User: The target is vanillate O-demethylase oxidoreductase VanB from Alphaproteobacteria.

Target sequence: MARQDDSITASIAIAAPIERVWNALIDHRLFGQWFRVDLEGPFAVGQQTVGAITYPGHEGAPWRSVTEVIDEPRRLVFRWPHGDDEDGREPDWTVVAFDLAPIRAGGTRVTVTETGFAALPEGSRETTMRRNAEGWEIQTRNLRRHVEGGTGG

Starting minibinder: SMSRAEQLRRELQAAMDDVLDALAALIEEAGSGDEKRYVKILFEIDEEFDTMLSEMSEEQLEELHAAVVGR

Predicted starting complex, target first:
Amino acid sequence: MARQDDSITASIAIAAPIERVWNALIDHRLFGQWFRVDLEGPFAVGQQTVGAITYPGHEGAPWRSVTEVIDEPRRLVFRWPHGDDEDGREPDWTVVAFDLAPIRAGGTRVTVTETGFAALPEGSRETTMRRNAEGWEIQTRNLRRHVEGGTGG
Amino acid sequence: SMSRAEQLRRELQAAMDDVLDALAALIEEAGSGDEKRYVKILFEIDEEFDTMLSEMSEEQLEELHAAVVGR
């Protein structure tokens, strides 16, 4: 029972060069193809990115993020809110970091880390962490499929 | 911050990447003509290792890490 209070992580090895994997993260239209979200604009440090989820079963759910780091081709970091717009209260934020490293045969390891769950309400923290951990396992496989299969996600 | 279990998994994954990278280099140097198939197998091994790590307790991860990285 080694449950984390603050972070979740997913890791995947992708048989594609780091520049191709990076482009699938930083080009908001490519990001949208594998993640299944319609982003209205690019990630830009210090700025908000908005959009709407297109993933089957969740269509129309809002995406909002604020980009914190772009260190091409190795690291993309953004924060996103939980509990947005409830009684005028400020949302709780978690931070998502994509880290890329080259590996064997011209491939890339992608590590996704989401941190900051300790700030979420205790009643929803564990459920949100579990749901997002499962989501990152699915989405890193979608990223791999997109990049290894060419432009079609 | 990253939990202890996640730190251990990350360090163990890095150690496995070093091993698999070395094997891939040897496969390419050998020039057998089957390199694509062997490299595919290495990626399959990576996936199985990641699955194994995800199922291990922190105590199990500590034990493996000490045996492999702490040498």

Model: All structures and effects on binding here are model predictions, with no assay behind them.

User: The binder's Asp21, in helix 1, touches target Ile103 and Arg104, forming a salt bridge and a backbone hydrogen bond with the latter. Would Asp21Ala hold the target more firmly?

Model: No, far less firmly, the model predicts, and it finds no reliable pose. Alanine can make neither polar bond, which probably explains the loss.

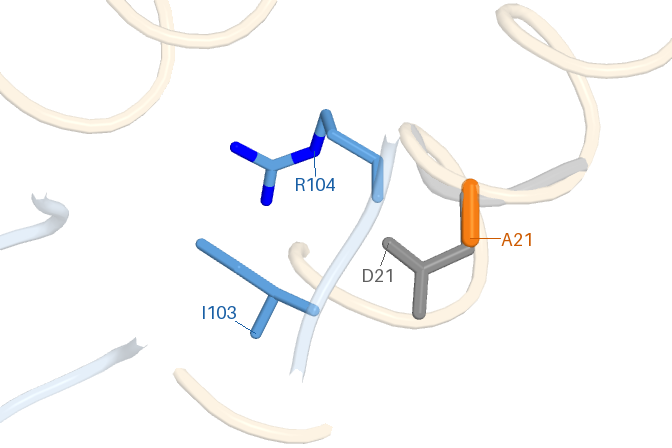
Asp21Ala overlaid on the earlier pose near Ile103 and Arg104, with the old side chain gray, the new one orange and target residues blue. Dashes in these pictures mark polar contacts in a single prediction; the text counts only contacts that most of the models share.

User: The binder's Met2 grazes target Ser7, Glu28 has no lasting contact, and Leu42 in helix 2 rests on target Arg104. Does Met2Asn + Glu28Tyr + Leu42Glu strengthen binding?

Model: No, predicted binding gets much weaker, with no dependable pose. Losing leucine's nonpolar support for the arginine is a plausible cause, but the edits cannot be separated.

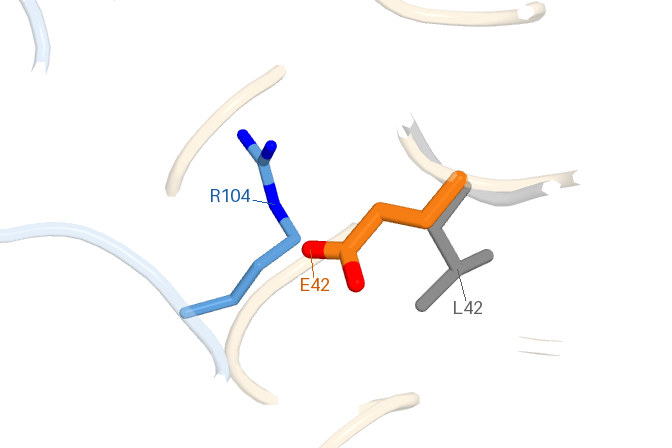
Leu42Glu overlaid on the earlier pose beside target Arg104.

User: Phe43, in binder helix 2, lies against target Ala13, Ile14, Ala15, Ile103 and Arg104. With Phe43Arg, would binding get stronger?

Model: No, it is expected to weaken sharply, and placement becomes uncertain. A flexible, positive side chain likely suits a largely nonpolar patch beside another arginine poorly.

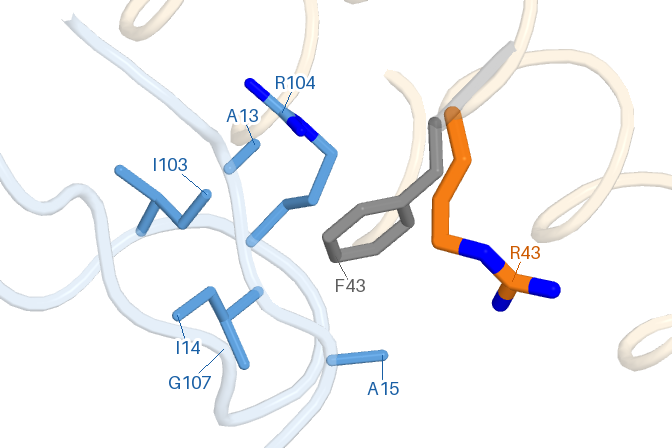
Phe43Arg overlaid on the earlier pose near target Ala13, Ala15, Ile103 and Arg104.

User: The binder's Asp46 forms salt bridges with target Arg104 and Arg109. Would Asp46Met give a firmer hold?

Model: No, the computed hold is far looser, without a trustworthy pose. Methionine has no charge, so both arginines presumably lose an important partner.

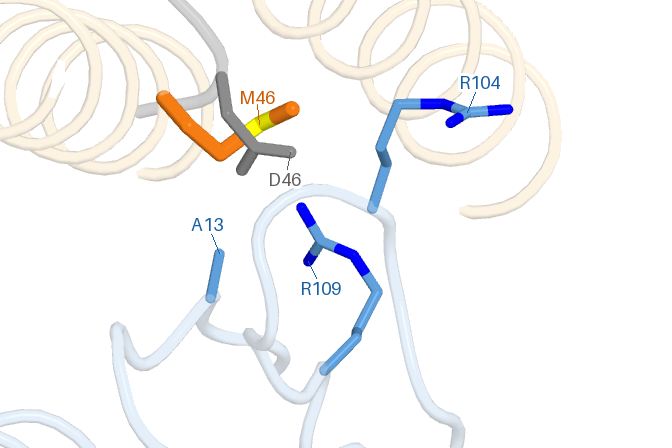
Asp46Met near target Ala13, Arg104 and Arg109.

User: One turn further along, Asp50 also pairs with target Arg109. Does Asp50Val strengthen binding?

Model: Yes, predicted binding strengthens, and this mutant becomes the current lead. Val50 sits against target Ser11, and binder Asp46 settles against Arg104, although Asp21 loses its salt bridge and Ser3 its contact with target Gln4. Arg109 still has binder Asp17 and Asp46, so packing on the strand may be worth more than another acid.

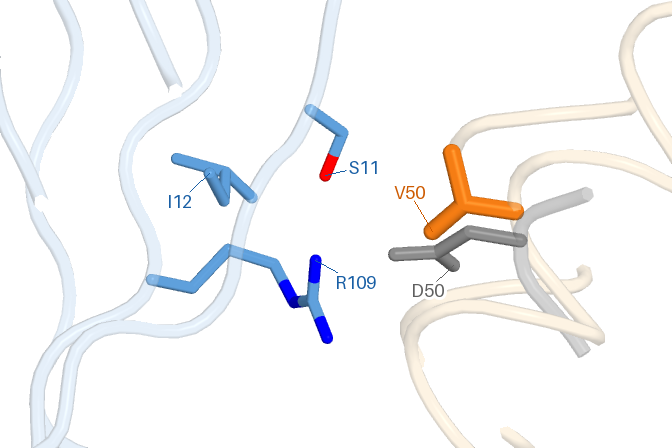
Asp50Val near target Ser11, Ile12 and Arg109.

User: In the current lead, Phe43 covers target Ala13, Ala15, Ile103 and Arg104. If the binder carried Phe43Leu, would binding get stronger?

Model: No, modelled binding would weaken greatly, with no reliable pose. Leucine is nonpolar too, so the patch seems to need a broad, flat ring.

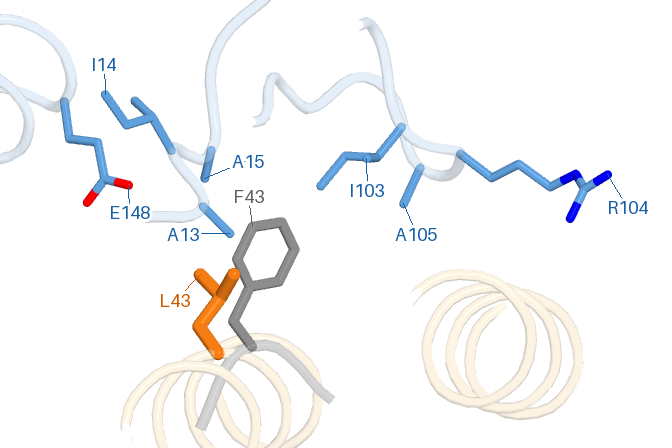
Phe43Leu near target Ala13, Ala15, Ile103 and Arg104.

User: Leu20, in binder helix 1, leans on target Arg104. Would Leu20Arg hold on more firmly?

Model: No, much less firmly in the prediction, which settles on no clear pose. The edit probably trades snug nonpolar packing for repulsion between like charges.

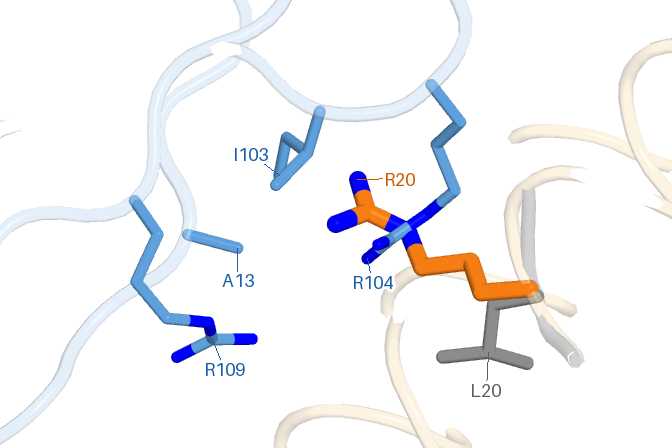
Leu20Arg overlaid on the earlier pose near target Ile103, Arg104 and Arg109.

User: The binder's Phe43 covers that same patch, while Ser54 has no regular contact. Does Phe43Tyr + Ser54Arg strengthen binding?

Model: Yes, computed binding strengthens, and both edits enter the current lead. Tyr43 keeps the ring's contacts and adds a hydrogen bond to the backbone of target Arg104. Arg54 forms a salt bridge with Glu137 on a target helix, and binder Asp21 regains its bridge to Arg104. Either edit, or both, could account for the gain.

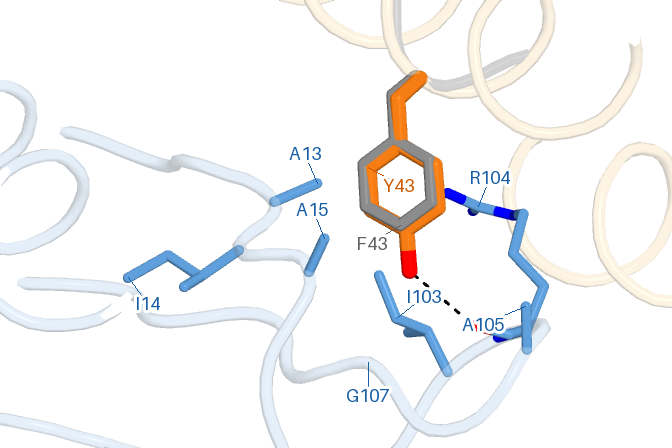
Phe43Tyr near target Ala13, Ala15, Ile103 and Arg104.

User: The binder's Glu6 hydrogen-bonds to target Ser7 and touches Ile8. Asp21 bonds to target Arg104, Ala24 rests against it, and Glu28 is free. With Glu6Lys + Asp21Ser + Ala24Ser + Glu28Leu, would binding get stronger?

Model: No, it is predicted to weaken badly, leaving no convincing pose. Losing Asp21 fits the alanine result, though the other edits may contribute.

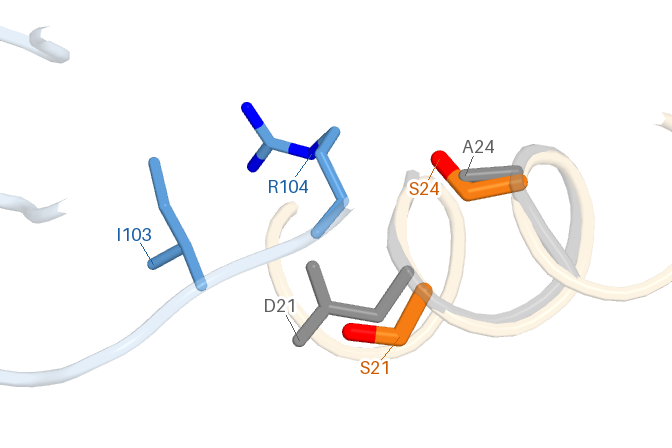
Asp21Ser and Ala24Ser overlaid on the earlier pose near target Ile103 and Arg104.

User: The binder's Leu20, Asp21 and Asp46 all meet target Arg104, and Asp46 also reaches Arg109 and Ala13. Would Leu20Met + Asp21Glu + Asp46Asn grip more firmly?

Model: No, the expected grip is far weaker and the pose unresolved. Each edit looks mild, but together they remove a charge and alter two shapes around one arginine, which may demand a precise fit.

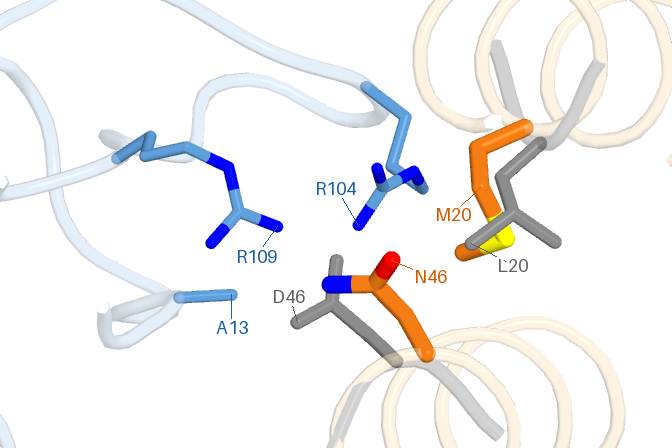
Asp46Asn and Leu20Met overlaid on the earlier pose near target Ala13, Arg104 and Arg109.

User: In binder helix 1, Arg10 hydrogen-bonds to target Thr113, Asp17 bridges target Arg104 and Arg109, and Ala24 touches Arg104. Does Arg10Glu + Asp17Glu + Ala24Phe strengthen binding?

Model: No, modelled binding gets much weaker, with no credible pose. A longer acid could misalign the bridges, or the ring could crowd Arg104, but neither is tested alone.

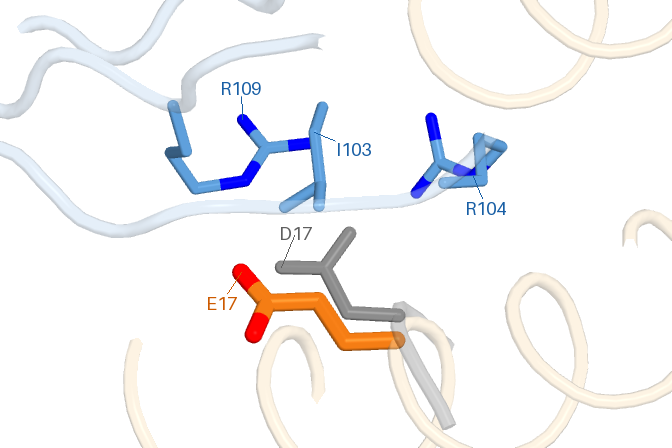
Asp17Glu overlaid on the earlier pose near target Ile103, Arg104 and Arg109.

User: The binder's Ala24 touches target Arg104 and Glu28 is free, while Glu47 pairs with target Arg144 and Arg54 with target Glu137. With Ala24Ser + Glu28Gln + Glu47Asp + Arg54Tyr, would binding get stronger?

Model: No, predicted binding would weaken instead. Ser24 and Asp47 keep their positions' contacts, and Gln28 stays free. Tyr54 leaves Glu137 and hydrogen-bonds to the backbone of target Thr9, making the lost salt bridge the likeliest suspect.

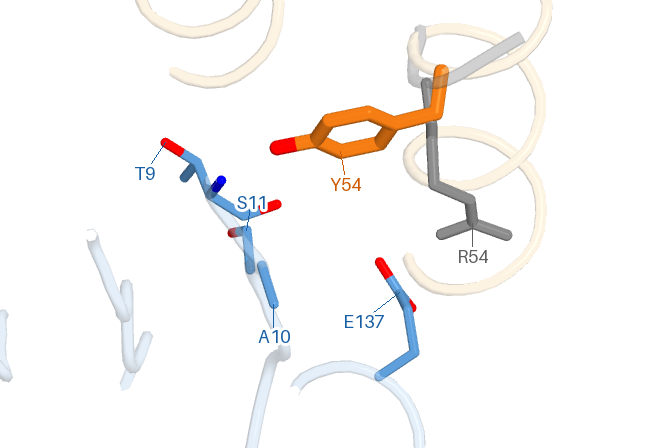
Arg54Tyr near target Thr9, Ser11 and Glu137.

User: Glu6, early in binder helix 1, bonds to target Ser7 and touches Ile8. Would Glu6Asp hold the target more firmly?

Model: Yes, more firmly by prediction, and it joins the current lead. Asp6 hydrogen-bonds to target Ser7 and Thr9 and lies against Thr9. Binder Ser3 gains a backbone bond to Ser7, while Arg10 loses its bond to target Thr113. The shorter acid seems to fit this strand more closely.

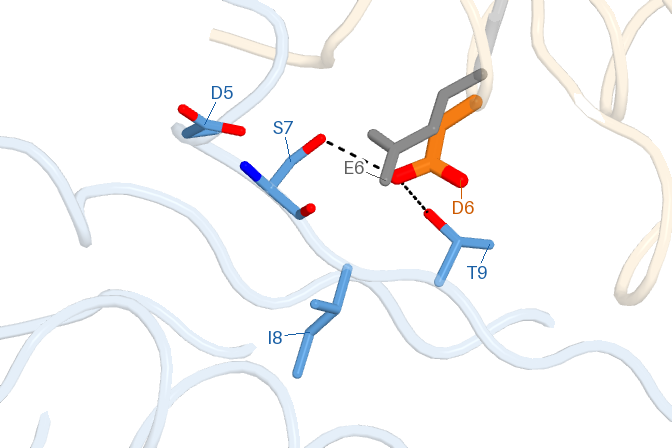
Glu6Asp near target Ser7, Ile8 and Thr9.

User: Thr51, in binder helix 2, has no persistent contact. Does Thr51Asp strengthen binding?

Model: No, computed binding stays about the same, so the edit is not kept. Asp51 only brushes target Arg141, apparently too loosely for the opposite charges to help.

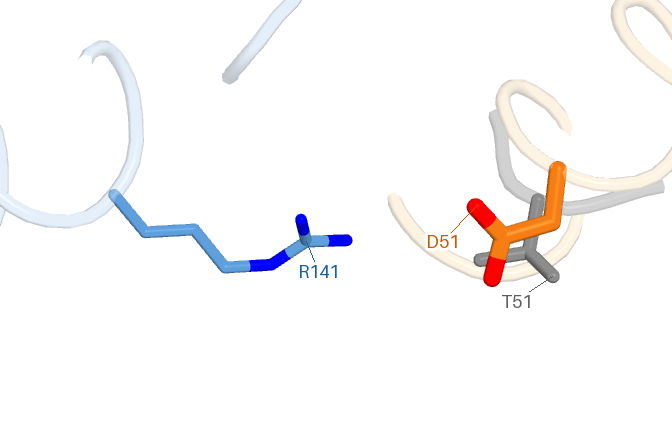
Thr51Asp near target Arg141.

User: The binder's Met2 lies on target Thr113, Val39 on target Ala105, and Glu47 pairs with target Arg144. With Met2Leu + Val39Ile + Glu47Asp, would binding get stronger?

Model: Yes, it is predicted to get stronger, and all three enter the current lead. Each keeps the same partner, so the contacts do not explain the gain.

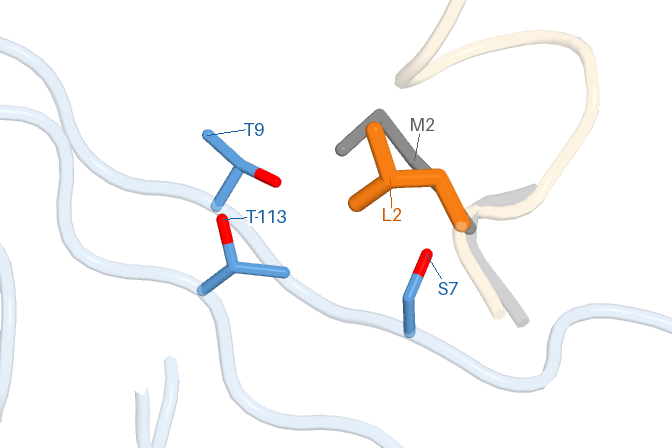
Met2Leu near target Ser7, Thr9 and Thr113.

User: Lys36, in binder helix 2, makes no regular contact. Would Lys36Glu give a firmer hold?

Model: No, the modelled hold is about as firm as before, and the current lead stands. Glu36 also stays clear of the target, which probably makes its charge unimportant.

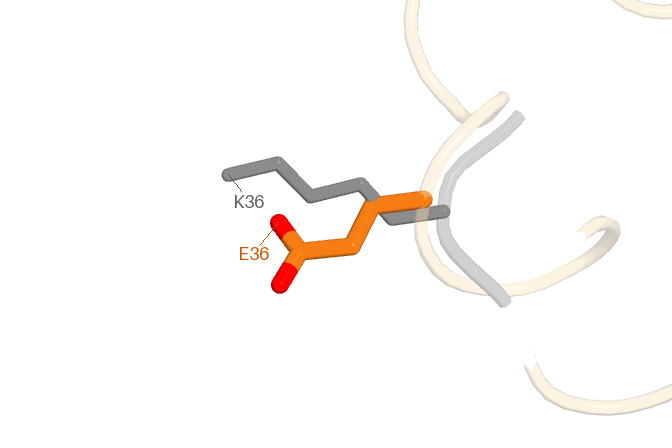
Lys36Glu, with no target residue close enough to draw.

User: The binder's Asp6 bonds to target Ser7 and Thr9, Leu20 rests on target Arg104, and Arg54 pairs with target Glu137. Does Asp6Gly + Leu20Phe + Arg54Met strengthen binding?

Model: No, expected binding gets far weaker, and no pose is dependable. The mutant removes polar bonds at two sites and adds bulk beside Arg104, and any of these could be responsible.

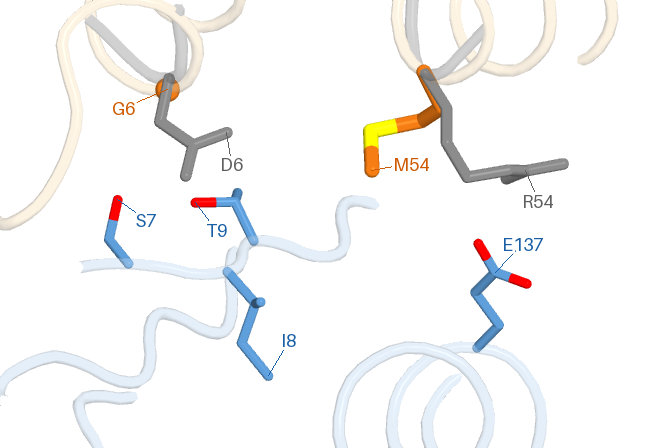
Arg54Met and Asp6Gly overlaid on the earlier pose near target Ser7, Thr9 and Glu137.

User: The binder's Arg10 pairs with target Asp99 and bonds to Thr113, while Arg9, Leu26 and Thr51 lack stable contacts. With Arg9Lys + Arg10Ile + Leu26Arg + Thr51Asp, would binding get stronger?

Model: Yes, predicted binding would get stronger, making this the current lead. Ile10 rests on target Thr111, Lys9 skims target Thr9, Arg26 stays free, and Asp51 now forms a salt bridge with target Arg141. Binder Asp6 trades its hydrogen bond to Thr9 for one to the backbone of target Ile8. Thr51Asp alone made little difference, so the gain probably needs at least one other edit.

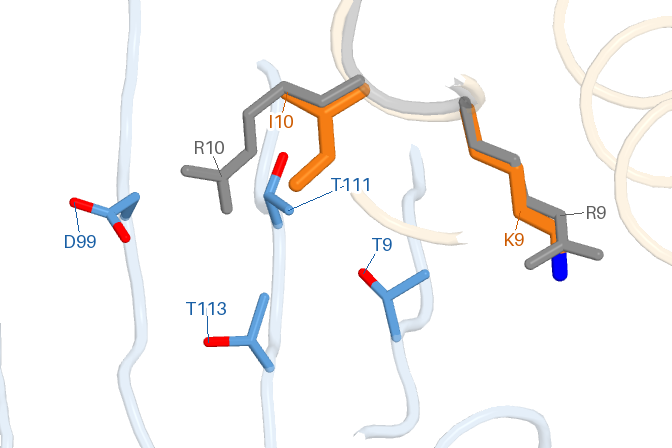
Arg10Ile and Arg9Lys near target Thr9, Asp99, Thr111 and Thr113.

User: The binder's Ser1 grazes target Asp5, Ser7 and Thr115, Leu20 and Ala24 flank target Arg104, and Asp47 pairs with target Arg144. Would Ser1Gln + Leu20Asn + Ala24Met + Asp47Asn hold on more firmly?

Model: No, far less firmly, the model predicts. Gln1 remains peripheral, Asn20 loses contact, Met24 touches target Arg104 and Ala105, and Asn47 has only a hydrogen bond to Arg144. Binder Asp21 loses its salt bridge to Arg104 and Tyr43 its backbone bond, suggesting that the fit around this arginine is disturbed.

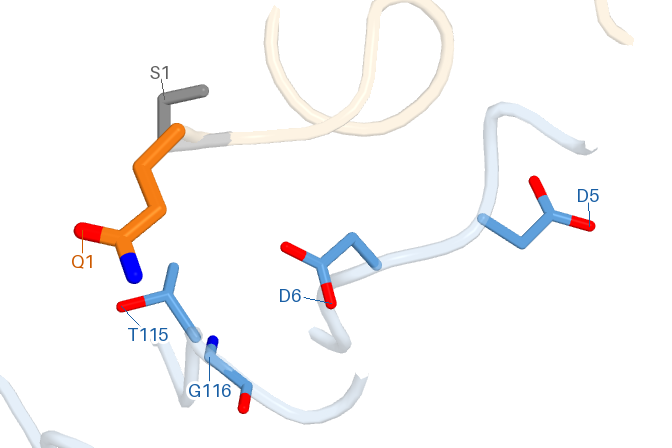
Ser1Gln near target Asp5, Asp6 and Thr115.

User: Which design comes out best, and what does this target want?

Model: The best carries Met2Leu + Glu6Asp + Arg9Lys + Arg10Ile + Leu26Arg + Val39Ile + Phe43Tyr + Glu47Asp + Asp50Val + Thr51Asp + Ser54Arg. It has a confidently modelled interface and is predicted to bind far better than the start.

Its sequence: SLSRADQLKIELQAAMDDVLDALAARIEEAGSGDEKRYIKILYEIDDEFVDMLREMSEEQLEELHAAVVGR

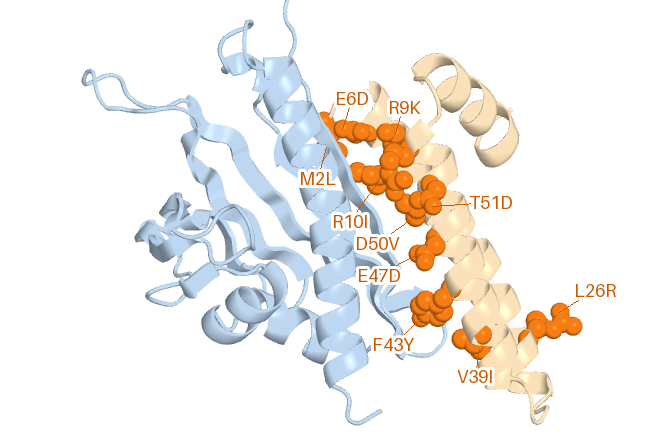
The final complex, with the target pale blue, the binder pale orange and side chains that differ from the start as orange spheres.

Above all, the predictions favor enclosing target Arg104. Binder aspartates at 17, 21 and 46 supply charge, with 17 and 46 also serving target Arg109, while Leu20, Ala24 and Leu42 pack around it. Position 43 wants an aromatic ring over target Ala13, Ala15 and Ile103, with tyrosine adding a backbone hydrogen bond to Arg104.

Along the target's strands, they favor a short acid at binder position 6 and valine at 50, each supported by a single edit. Supported only in combinations are nonpolar residues at 2, 10 and 39, acids at 47 and 51 facing target Arg144 and Arg141, and arginine at 54 facing target Glu137.

They argue against removing the acids at 21 or 46, replacing Leu20 or losing the ring at 43. Even conservative edits around Arg104 look risky when combined, and changing charge at a distant position such as 36 offers little.